Engineer: The target is phosphoenolpyruvate carboxykinase.

Target sequence: MAKRLWSVFTEDMDHCYFSGSPYVERHHIFEGRQGYKEKSENRGFVIPLRYDLHPNGASFKATPENQQIDDKLKRMAQEYYEAHYGSREQFRQEFGRNYLD

Starting binder: MDEEVKKLIKYANRVFEYYEDYVKENPPYGEDAERNLRLFLKDVEFYIKMFRKAAKRNPEARKYLSGLKKIYREAKRKLREVRRRRREENR

This is the structural model for those sequences.
Amino acid sequence: MAKRLWSVFTEDMDHCYFSGSPYVERHHIFEGRQGYKEKSENRGFVIPLRYDLHPNGASFKATPENQQIDDKLKRMAQEYYEAHYGSREQFRQEFGRNYLD
Amino acid sequence: MDEEVKKLIKYANRVFEYYEDYVKENPPYGEDAERNLRLFLKDVEFYIKMFRKAAKRNPEARKYLSGLKKIYREAKRKLREVRRRRREENR
Repeated sequence: MAKRLWSVFTEDMDHCYFSGSPYVERHHIFEGRQGYKEKSENRGFVIPLRYDLHPNGASFKATPENQQIDDKLKRMAQEYYEAHYGSREQFRQEFGRNYLD
Repeated sequence: MDEEVKKLIKYANRVFEYYEDYVKENPPYGEDAERNLRLFLKDVEFYIKMFRKAAKRNPEARKYLSGLKKIYREAKRKLREVRRRRREENR
């Protein structure tokens, strides 16, 4: 059976978390070479975004609003991690850096 | 209140918040701005169609329809402005 993507931030995976758009992709908040995509899936750090807001999508460009959304998502995920999963140092070790002050 | 109308209102409120934060206050420009505004207008059109049906029997939905139409006009003006600026930059 295929693993179903889930989110700690919303049960509604069919509408954009920020814009309300019904035209979405499921975005992994952390991804890259260090296995962060799988780590995001395991922690529920997945969120529905309109496809042009998806930082690693084929259409993605670094605009002020895309950068603000990416920064916000990473801060939200670290806040959730520290409240539910582990310490700030554990987060840094798992996801490679600190996004909170 | 009907559950479907409650969901439409929830989504419309996200559209209004997104408009305030990322269209009105921090307006985009350039090629990505045009695409962003086109996609935003597509979302607003979708909800205008949904709220036209809901507004026939629900007064609160009528207020949301009016708000959606207002931000549609404002975002459309911003899109025209972005397109004009790009033409001027290409001279």

Analyst: Every structure and outcome here is a computed prediction, and nothing has been measured.

Engineer: What does Y47→N do in the binder's second helix?

Analyst: It is inferior by the score, so the starting sequence stays the parent. Neither version docks convincingly, which leaves no contacts to explain the difference.

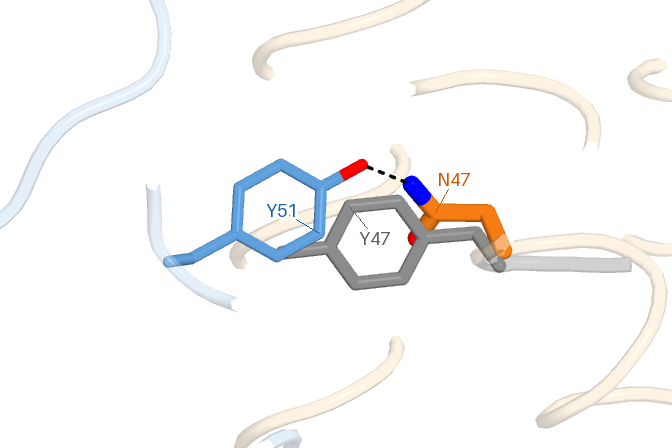
Y47→N near target Y51, with the old binder overlaid on the new pose; close-ups show old side chains in gray, new ones in orange and target residues in blue. These views use one predicted model apiece and draw its polar contacts as dashes; some don't hold up in repeat predictions, and the text doesn't count them.

Engineer: And F40→W, in the same helix?

Analyst: That is computed to be unfavorable and is dropped. With either ring, the binder's position on the target remains uncertain.

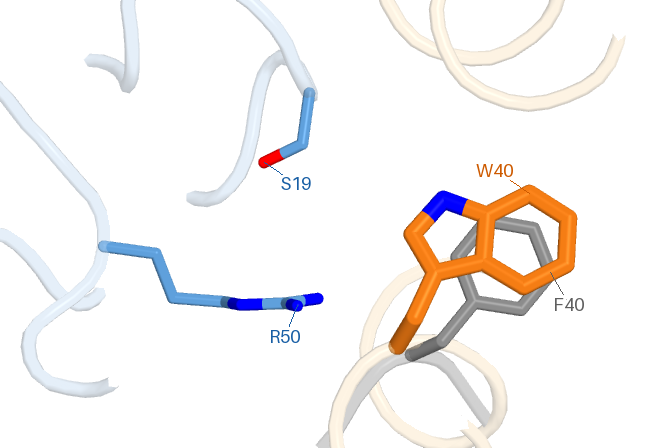
F40→W with target S19 and R50.

Engineer: What about V15→N, in the first helix?

Analyst: Predicted binding is far stronger, and this becomes the parent sequence. The binder now has a defined pose. Its N15 hydrogen-bonds to the backbone of target S19 through both main chain and side chain, and rests against target G20. Valine has no polar side-chain group, so the amide probably helps anchor the helix to this loop.

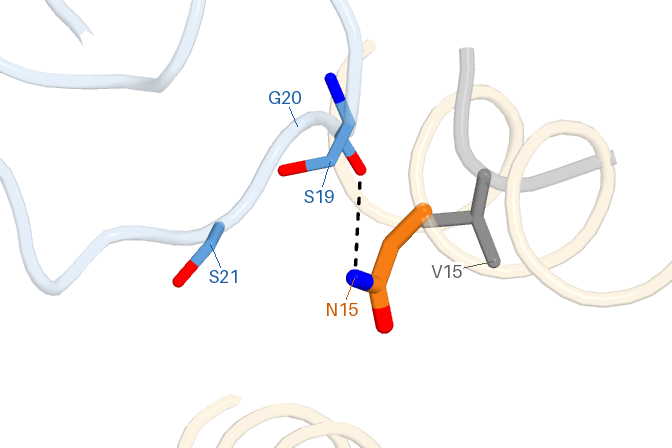
V15→N with target S19, G20 and S21.

Engineer: How does Y11→L + Y22→F + F46→Y compare?

Analyst: It is superior by the score, and all three substitutions are carried forward. Binder F46 lay against target P22 and Y23, whereas Y46 lies against P22 and H15 and hydrogen-bonds to that histidine. Binder L11 keeps the old tyrosine's contact with target H15 but loses D12, and F22 grazes target E65, where Y22 had no lasting contact.

Elsewhere, binder R14 moves its hydrogen bond from the backbone of target Y17 to that of C16, and binder D43 and Y47 leave target P22. The added hydroxyl at 46 is a plausible contributor, but no substitution can be credited alone.

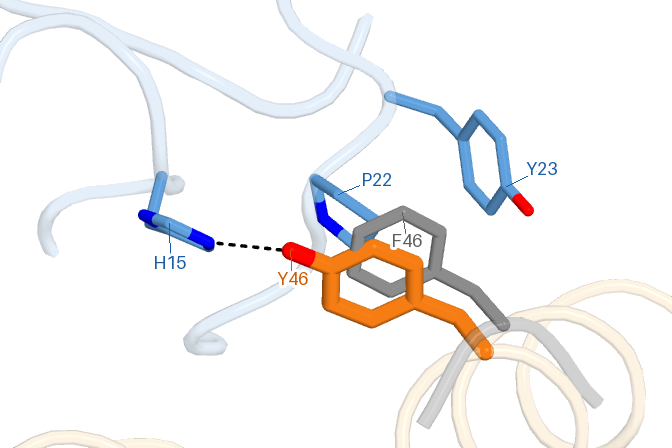
F46→Y with target H15, P22 and Y23.

Engineer: Back in the first helix, what comes of Y18→T?

Analyst: Predicted binding is much weaker, and the tyrosine stays. It lay against target F18 and S19, but threonine reaches only S19. Binder R14 also loses touch with target G20. A short, branched side chain probably cannot cover the surface that the ring did.

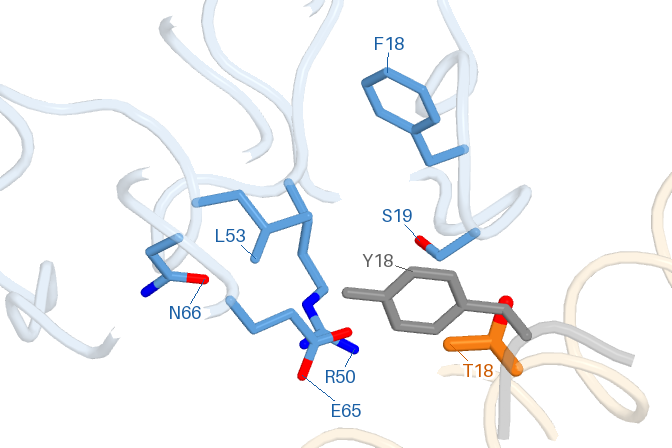
Y18→T with target F18, S19, R50, L53, E65 and N66.

Engineer: Take N15→D + R35→F + Y46→M next.

Analyst: The design is far inferior by the score and is discarded. It has no reliable placement. In the parent, N15 bonded to target S19, R35 formed a salt bridge with target D52 and touched K61, and Y46 bonded to target H15. Aspartate lacks the amide's hydrogen-bond donor, phenylalanine the charge and methionine the hydroxyl, so the blame cannot be divided.

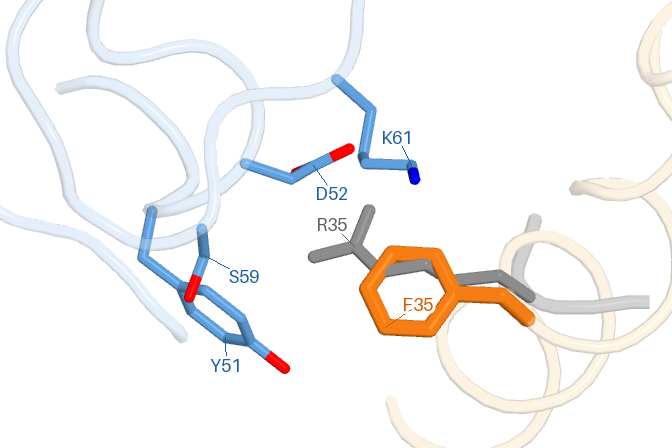
R35→F with target Y51, D52, S59 and K61, the variant overlaid on the earlier design's pose.

Engineer: What happens with K42→T?

Analyst: The score is about level, so the parent keeps lysine. Both side chains rest on target Y23, suggesting that this contact needs neither length nor positive charge. Binder Y18 picks up target L53, while binder D32 loses a salt bridge to target K61.

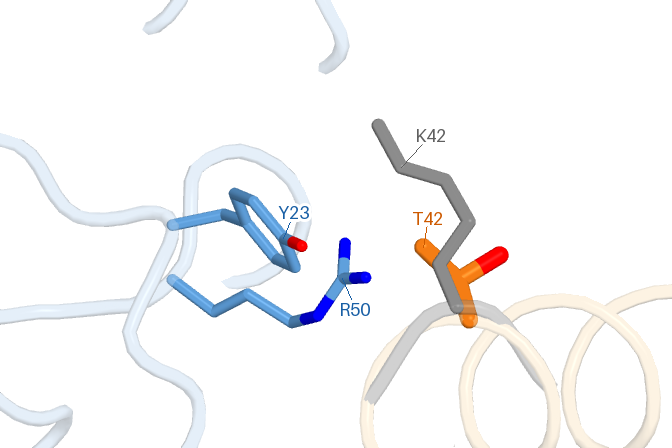
K42→T with target Y23 and R50.

Engineer: And Y46→N?

Analyst: It is computed to be highly unfavorable and is not kept. Tyrosine bonded to target H15 and nestled against both H15 and P22, while asparagine only brushes P22. The first helix suffers too, with binder N15 losing its main-chain bond to target S19. Polarity alone seems insufficient at 46 without the ring's reach.

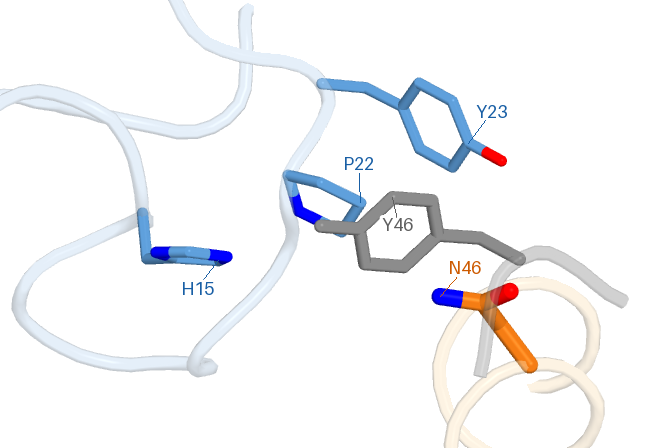
Y46→N with target H15, P22 and Y23.

Engineer: How about a hydrophobic residue there, Y46→L?

Analyst: Predicted binding is far weaker, so Y46 remains. No dependable pose emerges. Leucine offers neither a flat face for target H15 and P22 nor a hydrogen-bonding group, and either lack could matter.

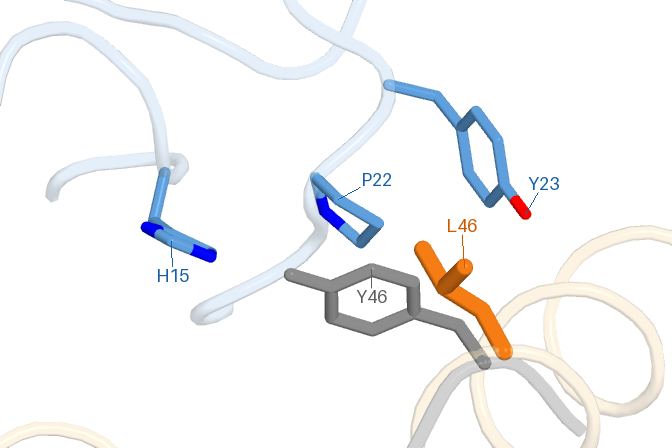
Y46→L with target H15, P22 and Y23, the variant overlaid on the earlier design's pose.

Engineer: What is the result of K7→E + F22→H + Y46→I?

Analyst: By the score it is greatly inferior, and the parent stands. The docking becomes uncertain. Binder K7 and F22 only skimmed target D12 and E65, respectively, whereas Y46 was closely engaged with target H15 and P22. Given the leucine result, losing the tyrosine may be enough, though this design does not isolate it.

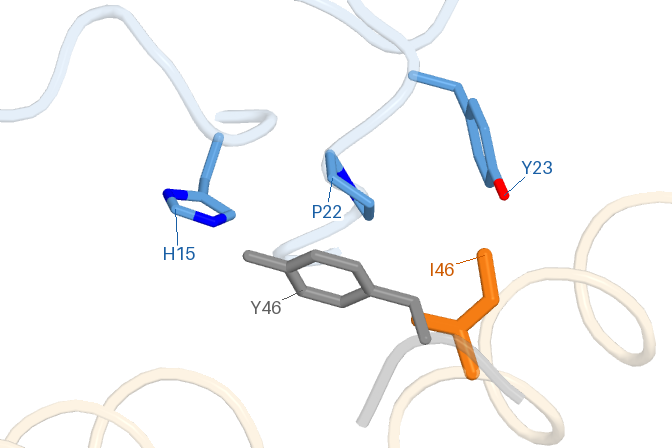
Y46→I with target H15, P22 and Y23.

Engineer: Consider N13→K + N15→V + Y18→F, all in the first helix.

Analyst: The combination is computed to be very unfavorable and is set aside. Binder position 13 makes no lasting contact either way. Valine at 15 loses the hydrogen bonds to target S19 and hardly reaches it. The ring at 18 keeps target S19 but trades target F18 for R50, and binder R35 loses its bridge to target D52. I suspect the valine most, since it undoes the substitution that first gave a defined pose.

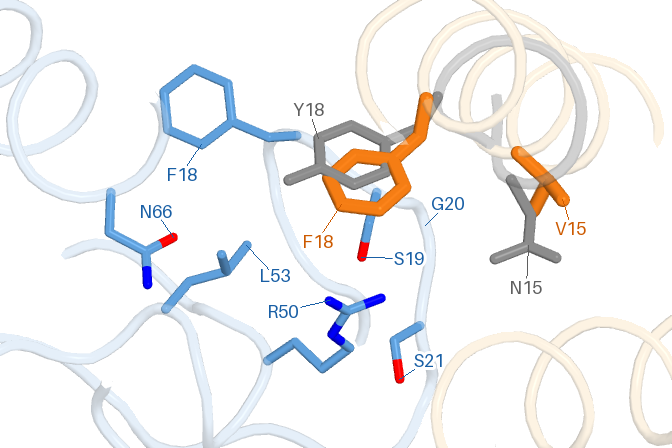
Y18→F and N15→V with target F18, S19, G20, S21, R50, L53 and N66.

Engineer: What does F22→S do by itself?

Analyst: Predicted binding is essentially unchanged, and F22 is retained. Serine grazes target E65 just as phenylalanine did, so the ring seems to add little. Binder E25 comes near the like-charged target E65, and binder D43 loses a salt bridge to target R50, at no evident net cost.

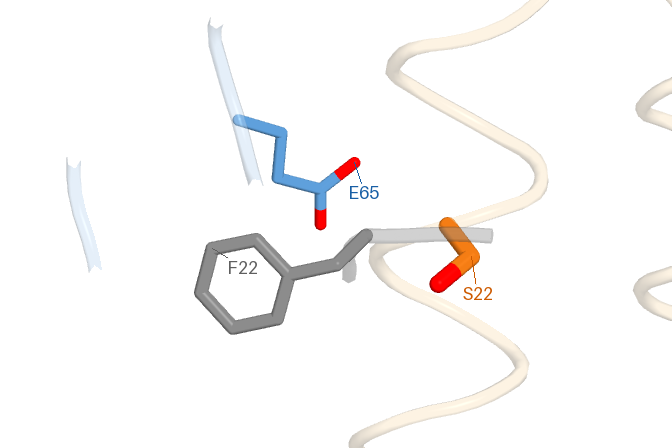
F22→S with target E65.

Engineer: And R35→Q, in the second helix?

Analyst: It is computed to be about neutral, so arginine stays. Glutamine gives up the salt bridge to target D52 and keeps only a faint contact with K61. The bridge from binder D43 to target R50 also goes. These charge pairs appear dispensable, perhaps because water competes well for exposed charges.

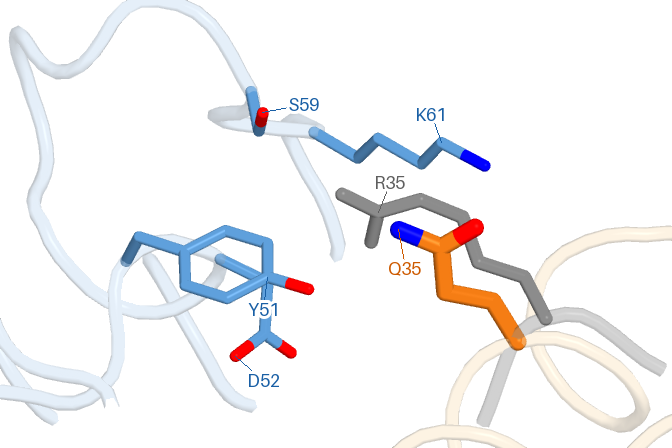
R35→Q with target Y51, D52, S59 and K61.

Engineer: Where does Y18→F + F22→Y + D32→E land?

Analyst: It is comparable by the score, and the parent is unchanged. Phenylalanine at binder position 18 touches target F18 and S19 as tyrosine did, suggesting that the ring matters more than the hydroxyl. Binder Y22 loses the slight contact with target E65, and E32 preserves the salt bridge to target K61.

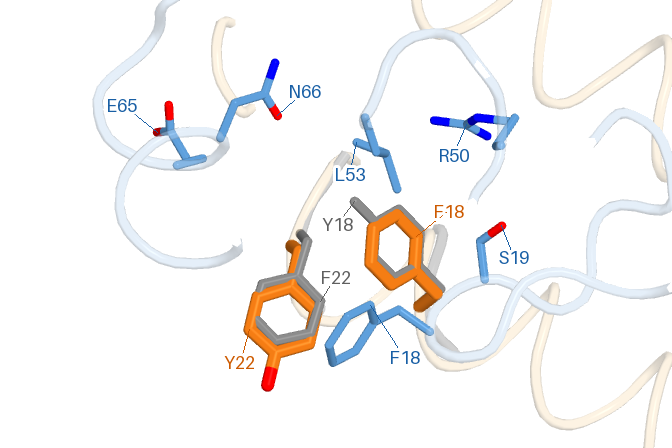
Y18→F and F22→Y with target F18, S19, R50, L53, E65 and N66.

Engineer: What follows from D43→Y?

Analyst: Much weaker predicted binding, so the substitution is dropped. Aspartate sat against target S21, hydrogen-bonded to it and paired with target R50. With tyrosine, the binder finds no settled position. A bulky ring may not fit where the small carboxylate meets the serine.

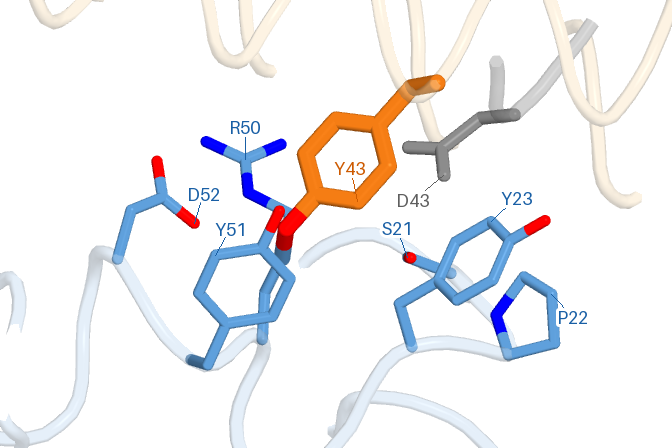
D43→Y with target S21, P22, Y23, R50, Y51 and D52.

Engineer: How does Y47→N fare in the current parent?

Analyst: It is far inferior by the score, and Y47 stays. Here the tyrosine hydrogen-bonds to the backbone of target G20, while the asparagine design cannot be placed with confidence. Asparagine can form such bonds too, but is probably too short to span the gap.

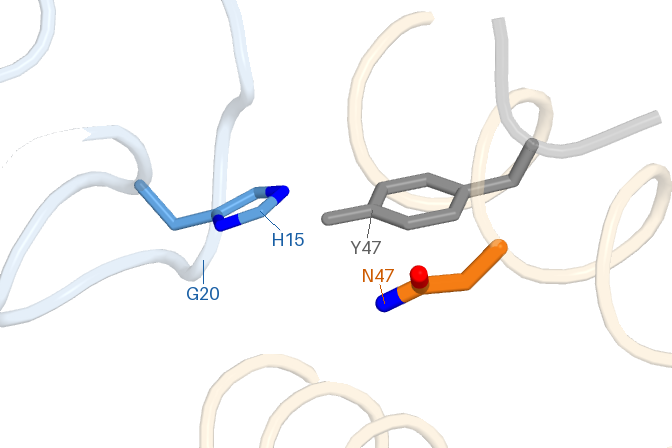
Y47→N with target H15 and G20.

Engineer: What about L39→G + K42→Q + V44→A?

Analyst: Together they are computed to be unfavorable, and none is adopted. Binder L39 leaned on target Y51 and D52, whereas glycine offers only a backbone hydrogen bond to target R50. Binder Q42 keeps target Y23 and also bonds to R50, and position 44 has no lasting contact either way. Binder Y46 gains target Y23 but loses its bond to H15. Lost packing or glycine's tendency to loosen helices might outweigh the new bonds, but the effects are not separable.

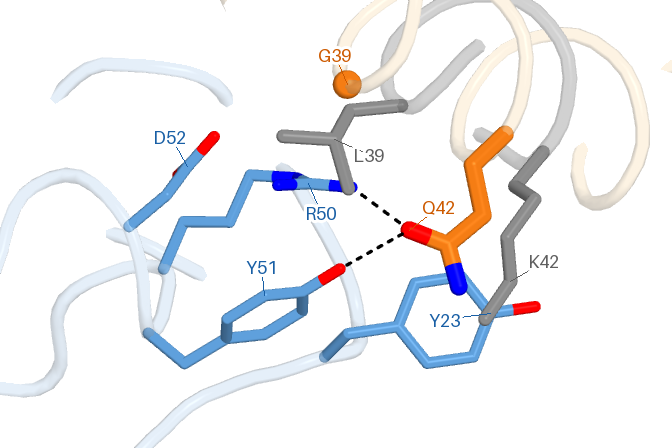
L39→G and K42→Q with target Y23, R50, Y51 and D52.

Engineer: And the charge reversal D43→K?

Analyst: Predicted binding is far weaker, and aspartate is kept. No trustworthy pose remains in place of its contacts with target S21 and R50. Lysine could repel R50, but neutral tyrosine also fared badly, and other designs lose that salt bridge harmlessly. The likelier shared cause is losing a compact hydrogen-bond acceptor beside S21.

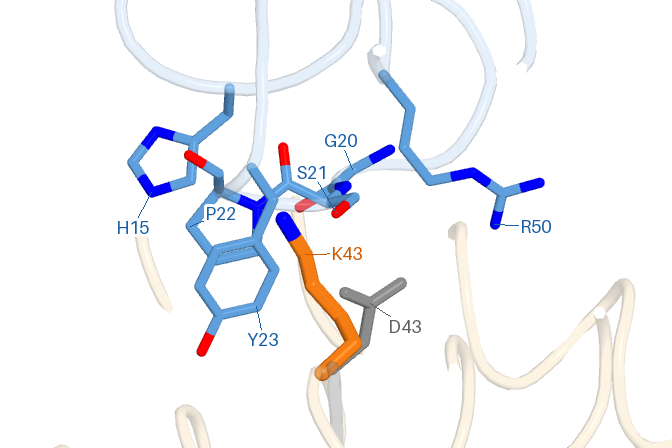
D43→K with target H15, G20, S21, P22, Y23 and R50, the variant overlaid on the earlier design's pose.

Engineer: What does D32→S give?

Analyst: A design that is superior by the score and becomes the parent sequence. Aspartate paired with target K61, while serine merely brushes target E65. Binder N36 gains a hydrogen bond to target R50, though binder R35 moves near that like charge and binder D43 loses its bridge to it. Removing an acid near target E65 may help, but these mixed contacts do not clearly explain the gain.

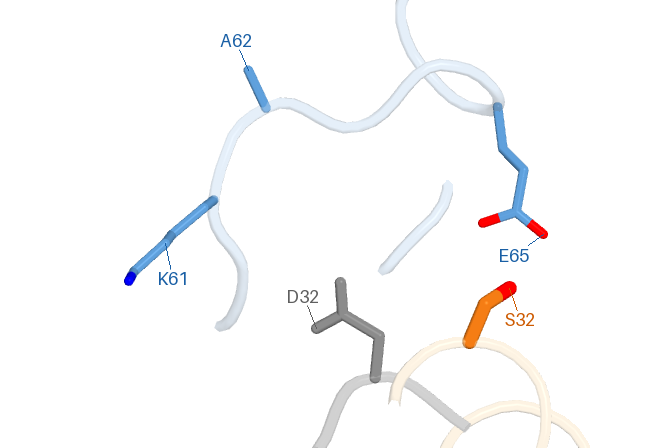
D32→S with target K61, A62 and E65.

Engineer: Which design is best overall?

Analyst: The one carrying Y11→L + V15→N + Y22→F + D32→S + F46→Y. It has a confidently modelled interface and far stronger predicted binding than the start.

Final binder: MDEEVKKLIKLANRNFEYYEDFVKENPPYGESAERNLRLFLKDVEYYIKMFRKAAKRNPEARKYLSGLKKIYREAKRKLREVRRRRREENR

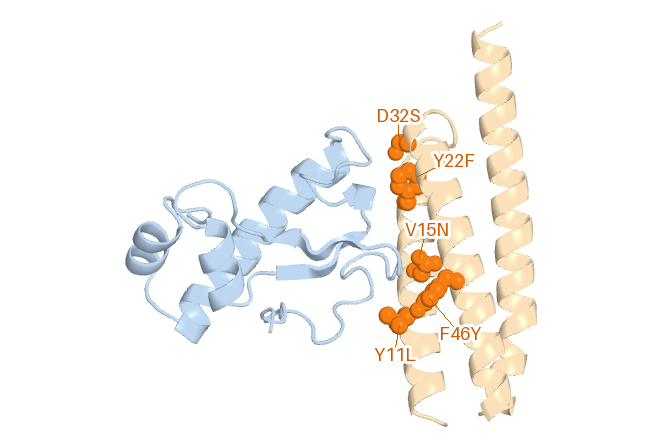
The whole final complex, with the target in pale blue, the binder in pale orange and side chains that differ from the start as orange spheres.

Engineer: So what does this target want from a binder?

Analyst: The predictions favor two helices gripping the target's loop from H15 to Y23. On the binder's first helix, they favor asparagine at 15 to bond with the backbone of target S19, and an aromatic ring at 18 against target F18 and S19. Binder L11 and R14 also touch this loop, though neither was tested alone.

On the second helix, they favor aspartate at 43 beside target S21, tyrosine at 46 against target H15 and P22, and tyrosine at 47 reaching the backbone of target G20. Binder R35, N36 and L39 extend the interface across target R50 to D52 and E65. Serine is preferred to aspartate at 32, while 22, 35 and 42 tolerate the smaller polar residues tried singly.

The predictions argue against valine at 15, small or aliphatic replacements for the rings at 18, 46 and 47, and bulk or positive charge at 43, with weaker evidence against glycine at 39. Close fit and hydrogen bonds along the loop appear to matter more than salt bridges around its edge.